# Nanobody mutations against a Streptomyces PASTA domain-containing protein

The target was a PASTA domain-containing protein from Streptomyces, possibly just one domain of it. The modelled site comprised a short helix, the loop following it and neighbouring strands.

Target sequence: MRTRTTAIVTAGLLLTTLTACGSSDKEDTKVDTPKPPAYTVANKKEKTKTGSADLVIPNATVAGAKAAIQDYAKTIDGLLNYSITVVRSNADKTYVCRGEWVKDEQAAEIYTGGRITSDTWPALDMNCPDPKGS

Starting nanobody: QVQLVESGGALVQPGGSLRLSCAASGFTFSKFVFRWYRQAPGKEREWVATISRGGYYTAYEDSVKGRFTISRDDARNTVYLQMNSLKPEDTAVYYCAKVNWDPNNFDASYSWGQGTQVTVSS

Predicted structure:
Amino acid sequence: MRTRTTAIVTAGLLLTTLTACGSSDKEDTKVDTPKPPAYTVANKKEKTKTGSADLVIPNATVAGAKAAIQDYAKTIDGLLNYSITVVRSNADKTYVCRGEWVKDEQAAEIYTGGRITSDTWPALDMNCPDPKGS
Amino acid sequence: QVQLVESGGALVQPGGSLRLSCAASGFTFSKFVFRWYRQAPGKEREWVATISRGGYYTAYEDSVKGRFTISRDDARNTVYLQMNSLKPEDTAVYYCAKVNWDPNNFDASYSWGQGTQVTVSS
């Protein structure tokens, strides 16, 4: 069984990772299944048909923010439209990424005016205006 | 310049009906989603109904489903709210809203009319 604690510390370090790492192994698995970074849900507001929430990720990257939005969207249930915003702190109104989730074509027409189109539903549209202060 | 002008608000008894109109000008009407909102004294403005471009889809707040019908007439640049079976709790100023979409702003913004007063009282 692998040691879970010390071998890698800090975040993984990670360092981990290394030695052992990088060298002989193909990194396919890591690329195909990225884990979302830890995030805190803040300012969550849900009404009968719509919701919104902020995901707070200190030092967020765009890739991490996208992964977090995808992860959070899996929890949406019983709603038609949801706005998910990644910020680096509750006090910072500048967002890293934003996802807009819609259940189906009707919701896309009603809540986005047809801006979101998709062949499959639900749909999640993301915009990540980079760079944003980091 | 965008203008939305609501009309049709009146004093009516419980169980009565009203049709509100929202005349629009200053933009290409058919490109936009429209909504009705209402604001009762001392309360926040609340969503009532939405109609999609072309009128193919509508959505209603639960307390008005089956009683209110939103429609649009693109040839007349007008949105309507037919309100039947009116109740005292429907008393509010009713606002027409044009939903604006901005590629740089993911939240919808709205252009508002001045509102029309509906009062349901015996």

Every structure and every verdict on binding here came from prediction, and none was measured. Residues are numbered sequentially along each chain, without an antibody numbering scheme. Each design was made from, and compared with, the current lead, meaning the best design up to that point.

## Design 1: p.Arg35Thr

Binder Arg35, in CDR1, only grazed target Ile110 and Tyr111 before it was changed to threonine. The modelled interface improved, and this design became the current lead. Thr35 made no consistent contact with the target, so the contacts did not explain the gain.

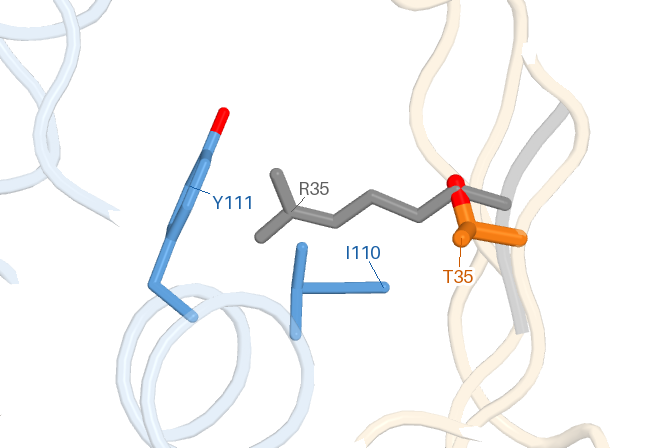
The p.Arg35Thr mutation, with the old side chain in gray, the new one in orange, and target Ile110 and Tyr111 in blue. Here and below, any dashes link polar atoms that lie close in one sampled model; a bond that most other predictions lack is treated as absent in the text.

## Design 2: p.Trp101Thr

In CDR3, threonine replaced Trp101, which lay against target Tyr111, Thr112 and Gly113. Computed binding went down, and the current lead kept its tryptophan. The variant could not be placed reliably on the target. In this pose, a small side chain may have been unable to cover the surface that the indole reached.

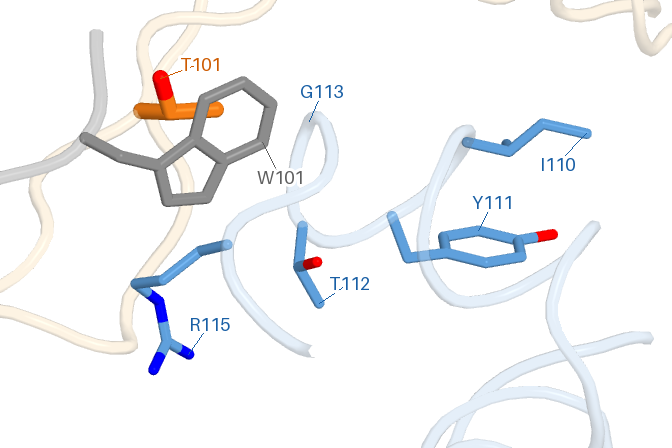
The p.Trp101Thr mutation beside target Tyr111, Thr112, Gly113 and Arg115.

## Design 3: p.Tyr57His

Tyr57 of CDR2, resting on the target helix at Gln106, Glu109 and Ile110, was exchanged for histidine. The modelled interface deteriorated, so tyrosine stayed. No dependable binding geometry emerged. Although histidine is also aromatic, its smaller, more polar ring probably covered the helix less well.

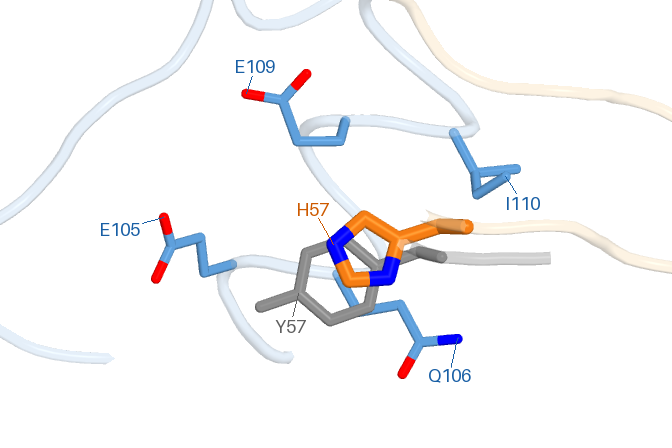
The p.Tyr57His mutation with target Glu105, Gln106, Glu109 and Ile110.

## Design 4: p.Ser52Leu

Leucine took the place of CDR2 Ser52, which sat against target Glu109. Computed binding went down sharply, and the mutation was dropped. The prediction left the nanobody's placement uncertain. A likely explanation was crowding, with a branched hydrocarbon pushed into a small space beside a charged residue.

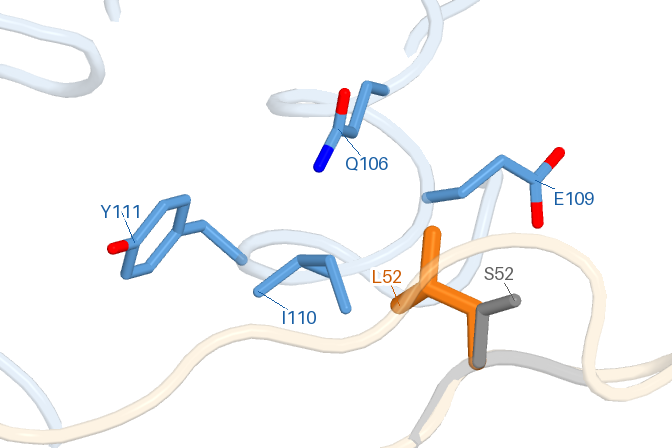
The p.Ser52Leu variant laid onto the earlier design's pose, near target Gln106, Glu109, Ile110 and Tyr111.

## Design 5: p.Arg53Asn

Arg53 in CDR2 formed a salt bridge with target Glu109 and a hydrogen bond to the backbone of target Gly113. With asparagine there, the modelled interface deteriorated badly, and arginine was retained. The variant had no trustworthy pose. Being short and neutral, asparagine could not supply the salt bridge and probably could not span the helix and loop.

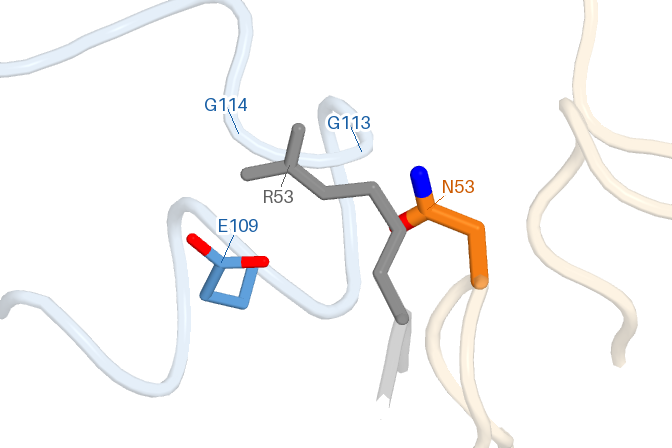
The p.Arg53Asn mutation with target Glu109, Gly113 and Gly114.

## Design 6: p.Ser52Arg

This design put arginine at binder Ser52, the small residue touching target Glu109. Computed binding fell a long way, leaving the current lead unchanged. No convincing complex was predicted. A positive charge might seem to suit a nearby glutamate, but together with the leucine result, this suggested that space was the limiting factor.

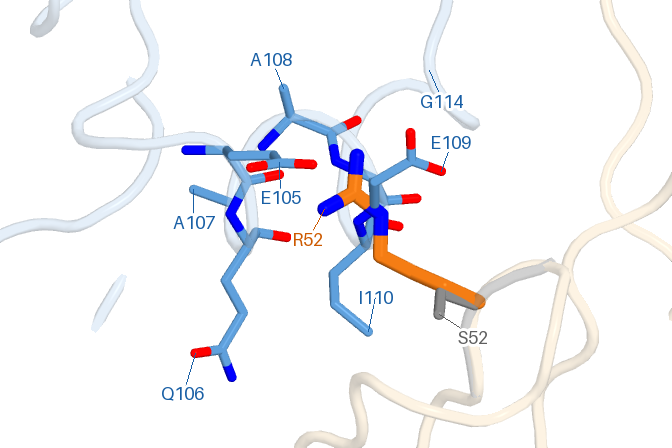
The p.Ser52Arg variant superimposed on the earlier design's pose, with target Glu105 through Ile110 and Gly114.

## Design 7: p.Trp101Val

Binder Trp101, still lying across target Tyr111, Thr112 and Gly113, was mutated to valine. The modelled interface deteriorated, and the mutation was not carried forward. Its docking was uncertain. Valine resembles threonine in size but is nonpolar, so lost reach seemed a likelier cause than polarity in this background.

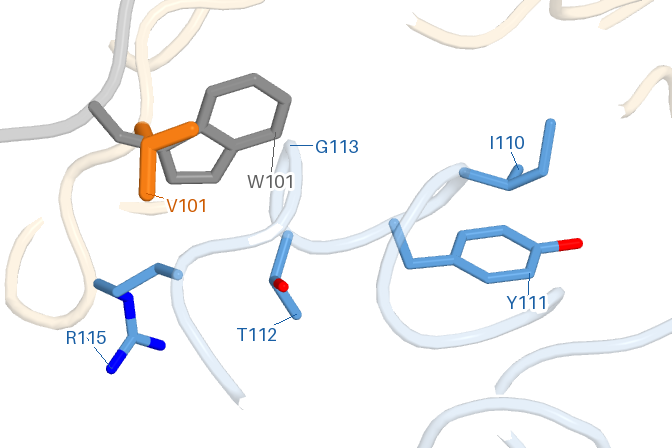
The p.Trp101Val mutation beside target Ile110 through Gly113 and Arg115.

## Design 8: p.Ala108Leu

CDR3 Ala108, which had no persistent contact with the target, became leucine. Computed binding went up, and the current lead now carried Leu108 along with Thr35.

The leucine packed against target Thr112, and the pose shifted. Binder Trp101 left target Tyr111, Thr112 and Gly113 and settled against target Arg115. The longer side chain at 108 plausibly supplied packing beyond alanine's reach, though the rearrangement may also have contributed.

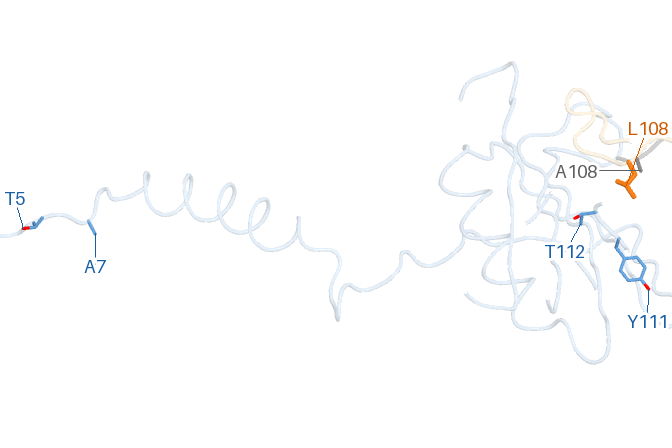
The p.Ala108Leu mutation with target Thr5, Ala7, Tyr111 and Thr112.

## Design 9: p.Trp101Thr

Threonine again replaced binder Trp101, which now leaned on target Arg115. The modelled interface improved greatly, making this the current lead.

Thr101 touched both Gly113 and Arg115 of the target. Elsewhere, the backbone of binder Arg53 gained a hydrogen bond to target Glu109, binder Tyr57 gained one to target Glu105, and binder Phe106 reached target Glu100. Once Leu108 had shifted the pose, removing the bulky indole probably let the other residues seat more closely. The same mutation had lowered computed binding in design 2, so its effect depended on the residue at 108.

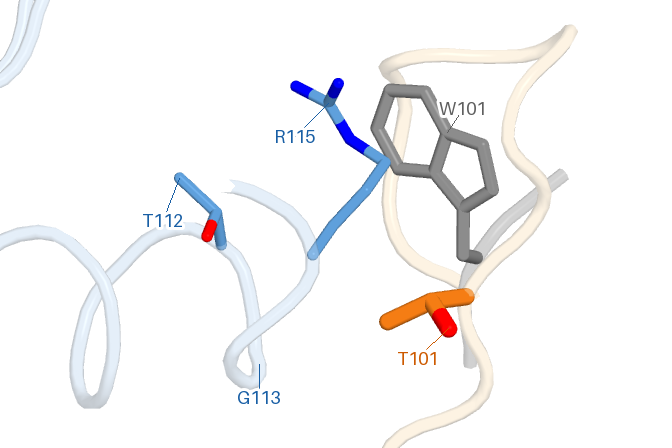
The p.Trp101Thr mutation with target Thr112, Gly113 and Arg115.

## Design 10: p.Val33His

Val33 of CDR1, in contact with target Gly113, was swapped for histidine. Computed binding dropped steeply, and valine stayed. The nanobody adopted a different pose, in which His33 met target Thr117, Ser118 and Asp119 and hydrogen-bonded to that aspartate. The ring may not have fitted where valine sat, and its new contacts apparently did not make up for the move.

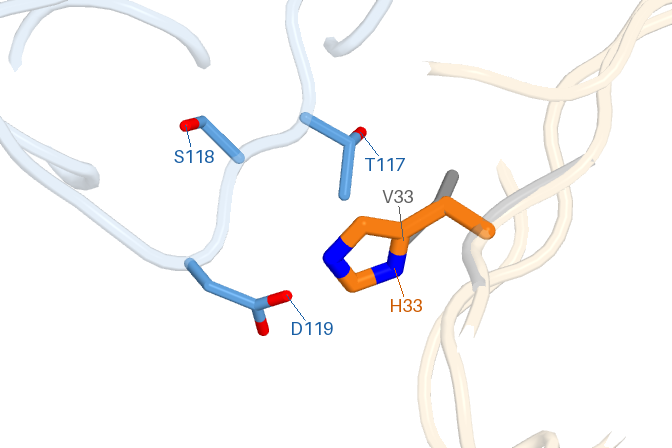
The p.Val33His mutation, with the old binder laid onto the new pose, near target Thr117, Ser118 and Asp119.

## Design 11: p.Thr101Tyr

Tyrosine was substituted for binder Thr101, which nestled against target Gly113 and Arg115. The modelled interface deteriorated severely, so the current lead stood.

Tyr101 touched target Arg115 in a shifted pose. Binder Phe106 gained target Pro129 but lost target Arg98, while target Glu109 lost its packing with binder Ser52 and its hydrogen bond to the backbone of binder Arg53. With Leu108 present, a large ring here probably prevented close seating.

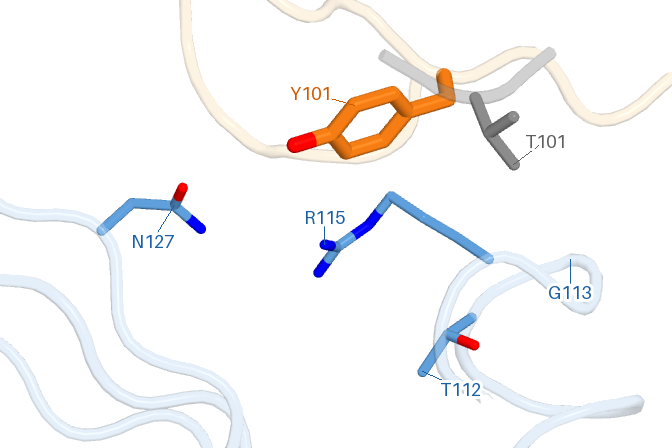
The p.Thr101Tyr mutation with target Thr112, Gly113, Arg115 and Asn127.

## Design 12: p.Tyr57Asp

Binder Tyr57 hydrogen-bonded to target Glu105 and lay along target Glu105, Gln106 and Glu109. Changing it to aspartate sent computed binding far down, and the mutation was discarded. The model gave no reliable placement. Aspartate removed the ring and would have put a negative charge near target glutamates, which may explain why it fared worse than its parent by so much.

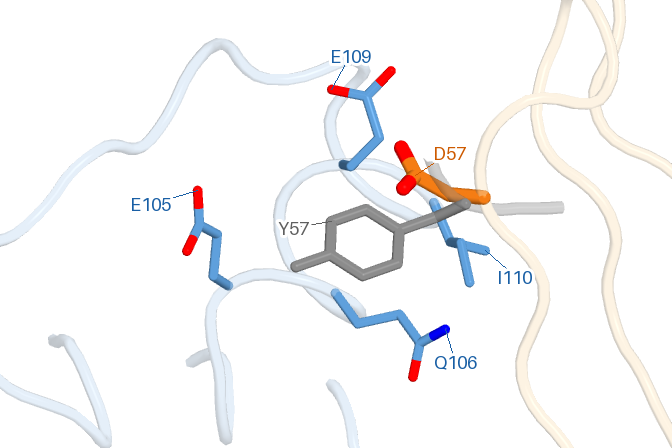
The p.Tyr57Asp mutation with target Glu105, Gln106, Glu109 and Ile110.

## Design 13: p.Thr101Ser

Binder Thr101, packed against target Gly113 and Arg115, was trimmed to serine. A large deterioration of the modelled interface followed, and threonine was kept. Ser101 only brushed target Thr112, Gly113 and Arg115. Serine retains the hydroxyl but lacks the methyl group, which suggested that threonine's branched shape provided the fit.

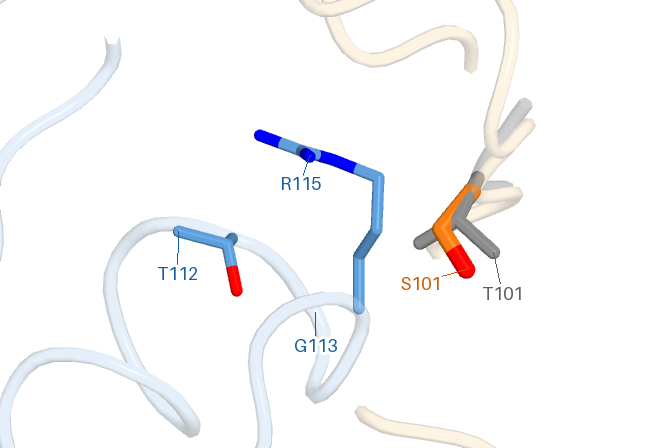
The p.Thr101Ser mutation beside target Thr112, Gly113 and Arg115.

## Design 14: p.Pro103Trp

CDR3 Pro103, in only glancing contact with target Arg115 and Asn127, was replaced by tryptophan. Computed binding went down heavily, and proline remained. Trp103 packed against target Arg115, but binder Arg53 lost its backbone hydrogen bond to target Glu109, as well as its packing and hydrogen bond with target Gly114. Added bulk, or the loss of proline's rigidity, may have disturbed how CDR2 met the target.

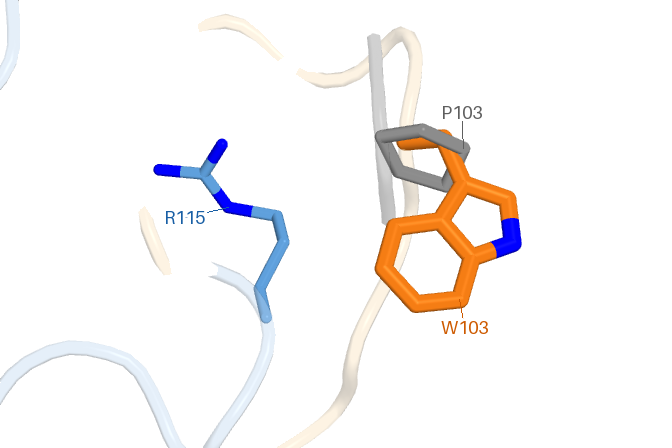
The p.Pro103Trp mutation next to target Arg115.

## Design 15: p.Phe106Leu

Leucine replaced CDR3 Phe106, which covered target Arg115 and the target strand residues Arg98, Gly99, Glu100, Asp125, Met126 and Asn127. The modelled interface deteriorated, and the current lead was unchanged. Leu106 held on to target Arg98, Gly99, Arg115 and Asn127 but lost the rest. A flat aromatic ring seemed better suited to this broad patch.

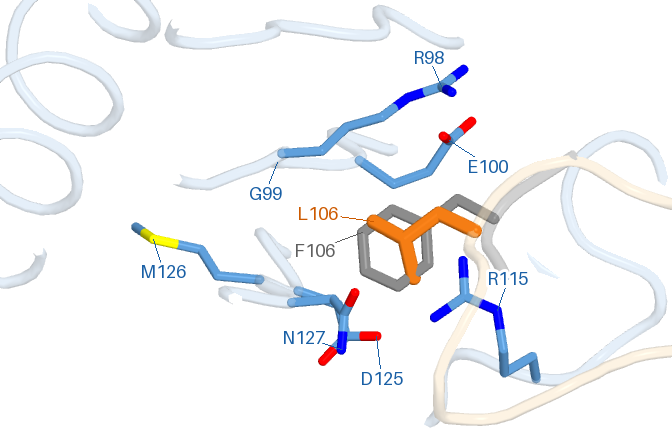
The p.Phe106Leu mutation with target Arg98 through Glu100, Arg115 and Asp125 through Asn127.

## Design 16: p.Thr35Arg

Binder Thr35, which made no lasting target contact, was returned to arginine. Computed binding went up, and this design became the current lead. Arg35 now hydrogen-bonded to the backbone of target Ile110, a residue it had only grazed at the start. The CDR3 mutations had probably brought that backbone within reach, which would reconcile this result with design 1.

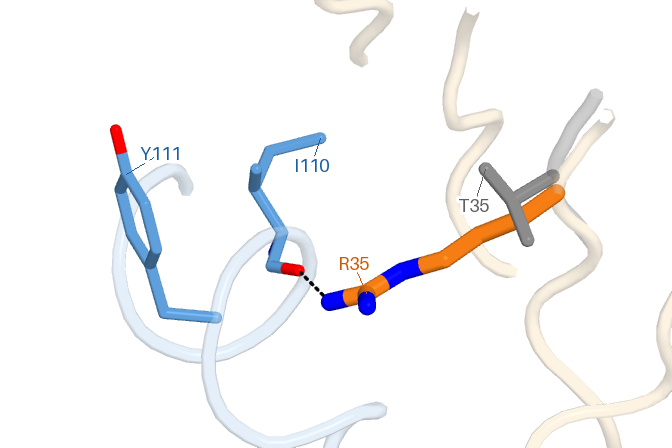
The p.Thr35Arg mutation with target Ile110 and Tyr111.

## The resulting nanobody

Design 16 was the best overall, with computed binding far above that of the starting nanobody. Because position 35 had reverted, its only net mutations were p.Trp101Thr and p.Ala108Leu.

Final sequence: QVQLVESGGALVQPGGSLRLSCAASGFTFSKFVFRWYRQAPGKEREWVATISRGGYYTAYEDSVKGRFTISRDDARNTVYLQMNSLKPEDTAVYYCAKVNTDPNNFDLSYSWGQGTQVTVSS

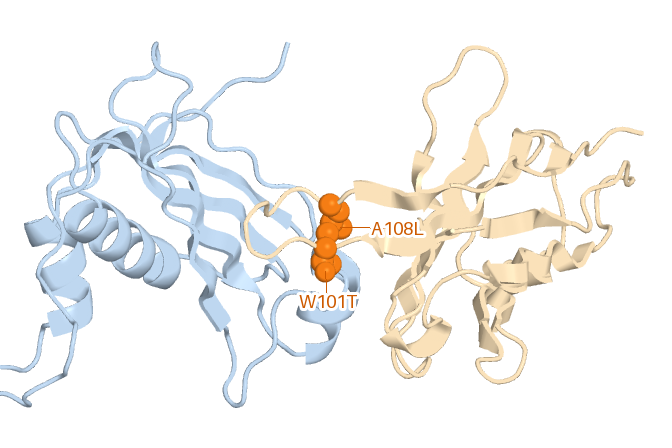
The whole final complex, with the target in pale blue, the binder in pale orange and the side chains that differ from the start as orange spheres.

## What this target wanted from a binder

Along the target helix, the predictions favored a small residue at binder position 52, an arginine at 53 to pair with target Glu109, and a tyrosine at 57 to cover the helix and hydrogen-bond to target Glu105. Binder Thr50 and Ala59 packed against target Ile110 but were never varied. Arginine at binder position 35 was favored only after CDR3 had changed.

On the target strands, they favored the aromatic ring of binder Phe106. Its neighbour Asp107, also never varied, formed a salt bridge with target Arg98. Around the end of the helix and the following loop, they favored binder Leu108 against target Thr112, binder Val33 against target Gly113, and a compact, branched binder Thr101 against target Gly113 and Arg115.

In the binder, the predictions disfavored bulk at 52, asparagine at 53, histidine or aspartate at 57, histidine at 33, tryptophan at 103 and leucine at 106. Position 101 had to be matched to position 108: tryptophan did best alongside alanine, whereas alongside leucine, threonine outranked both the large aromatics and serine.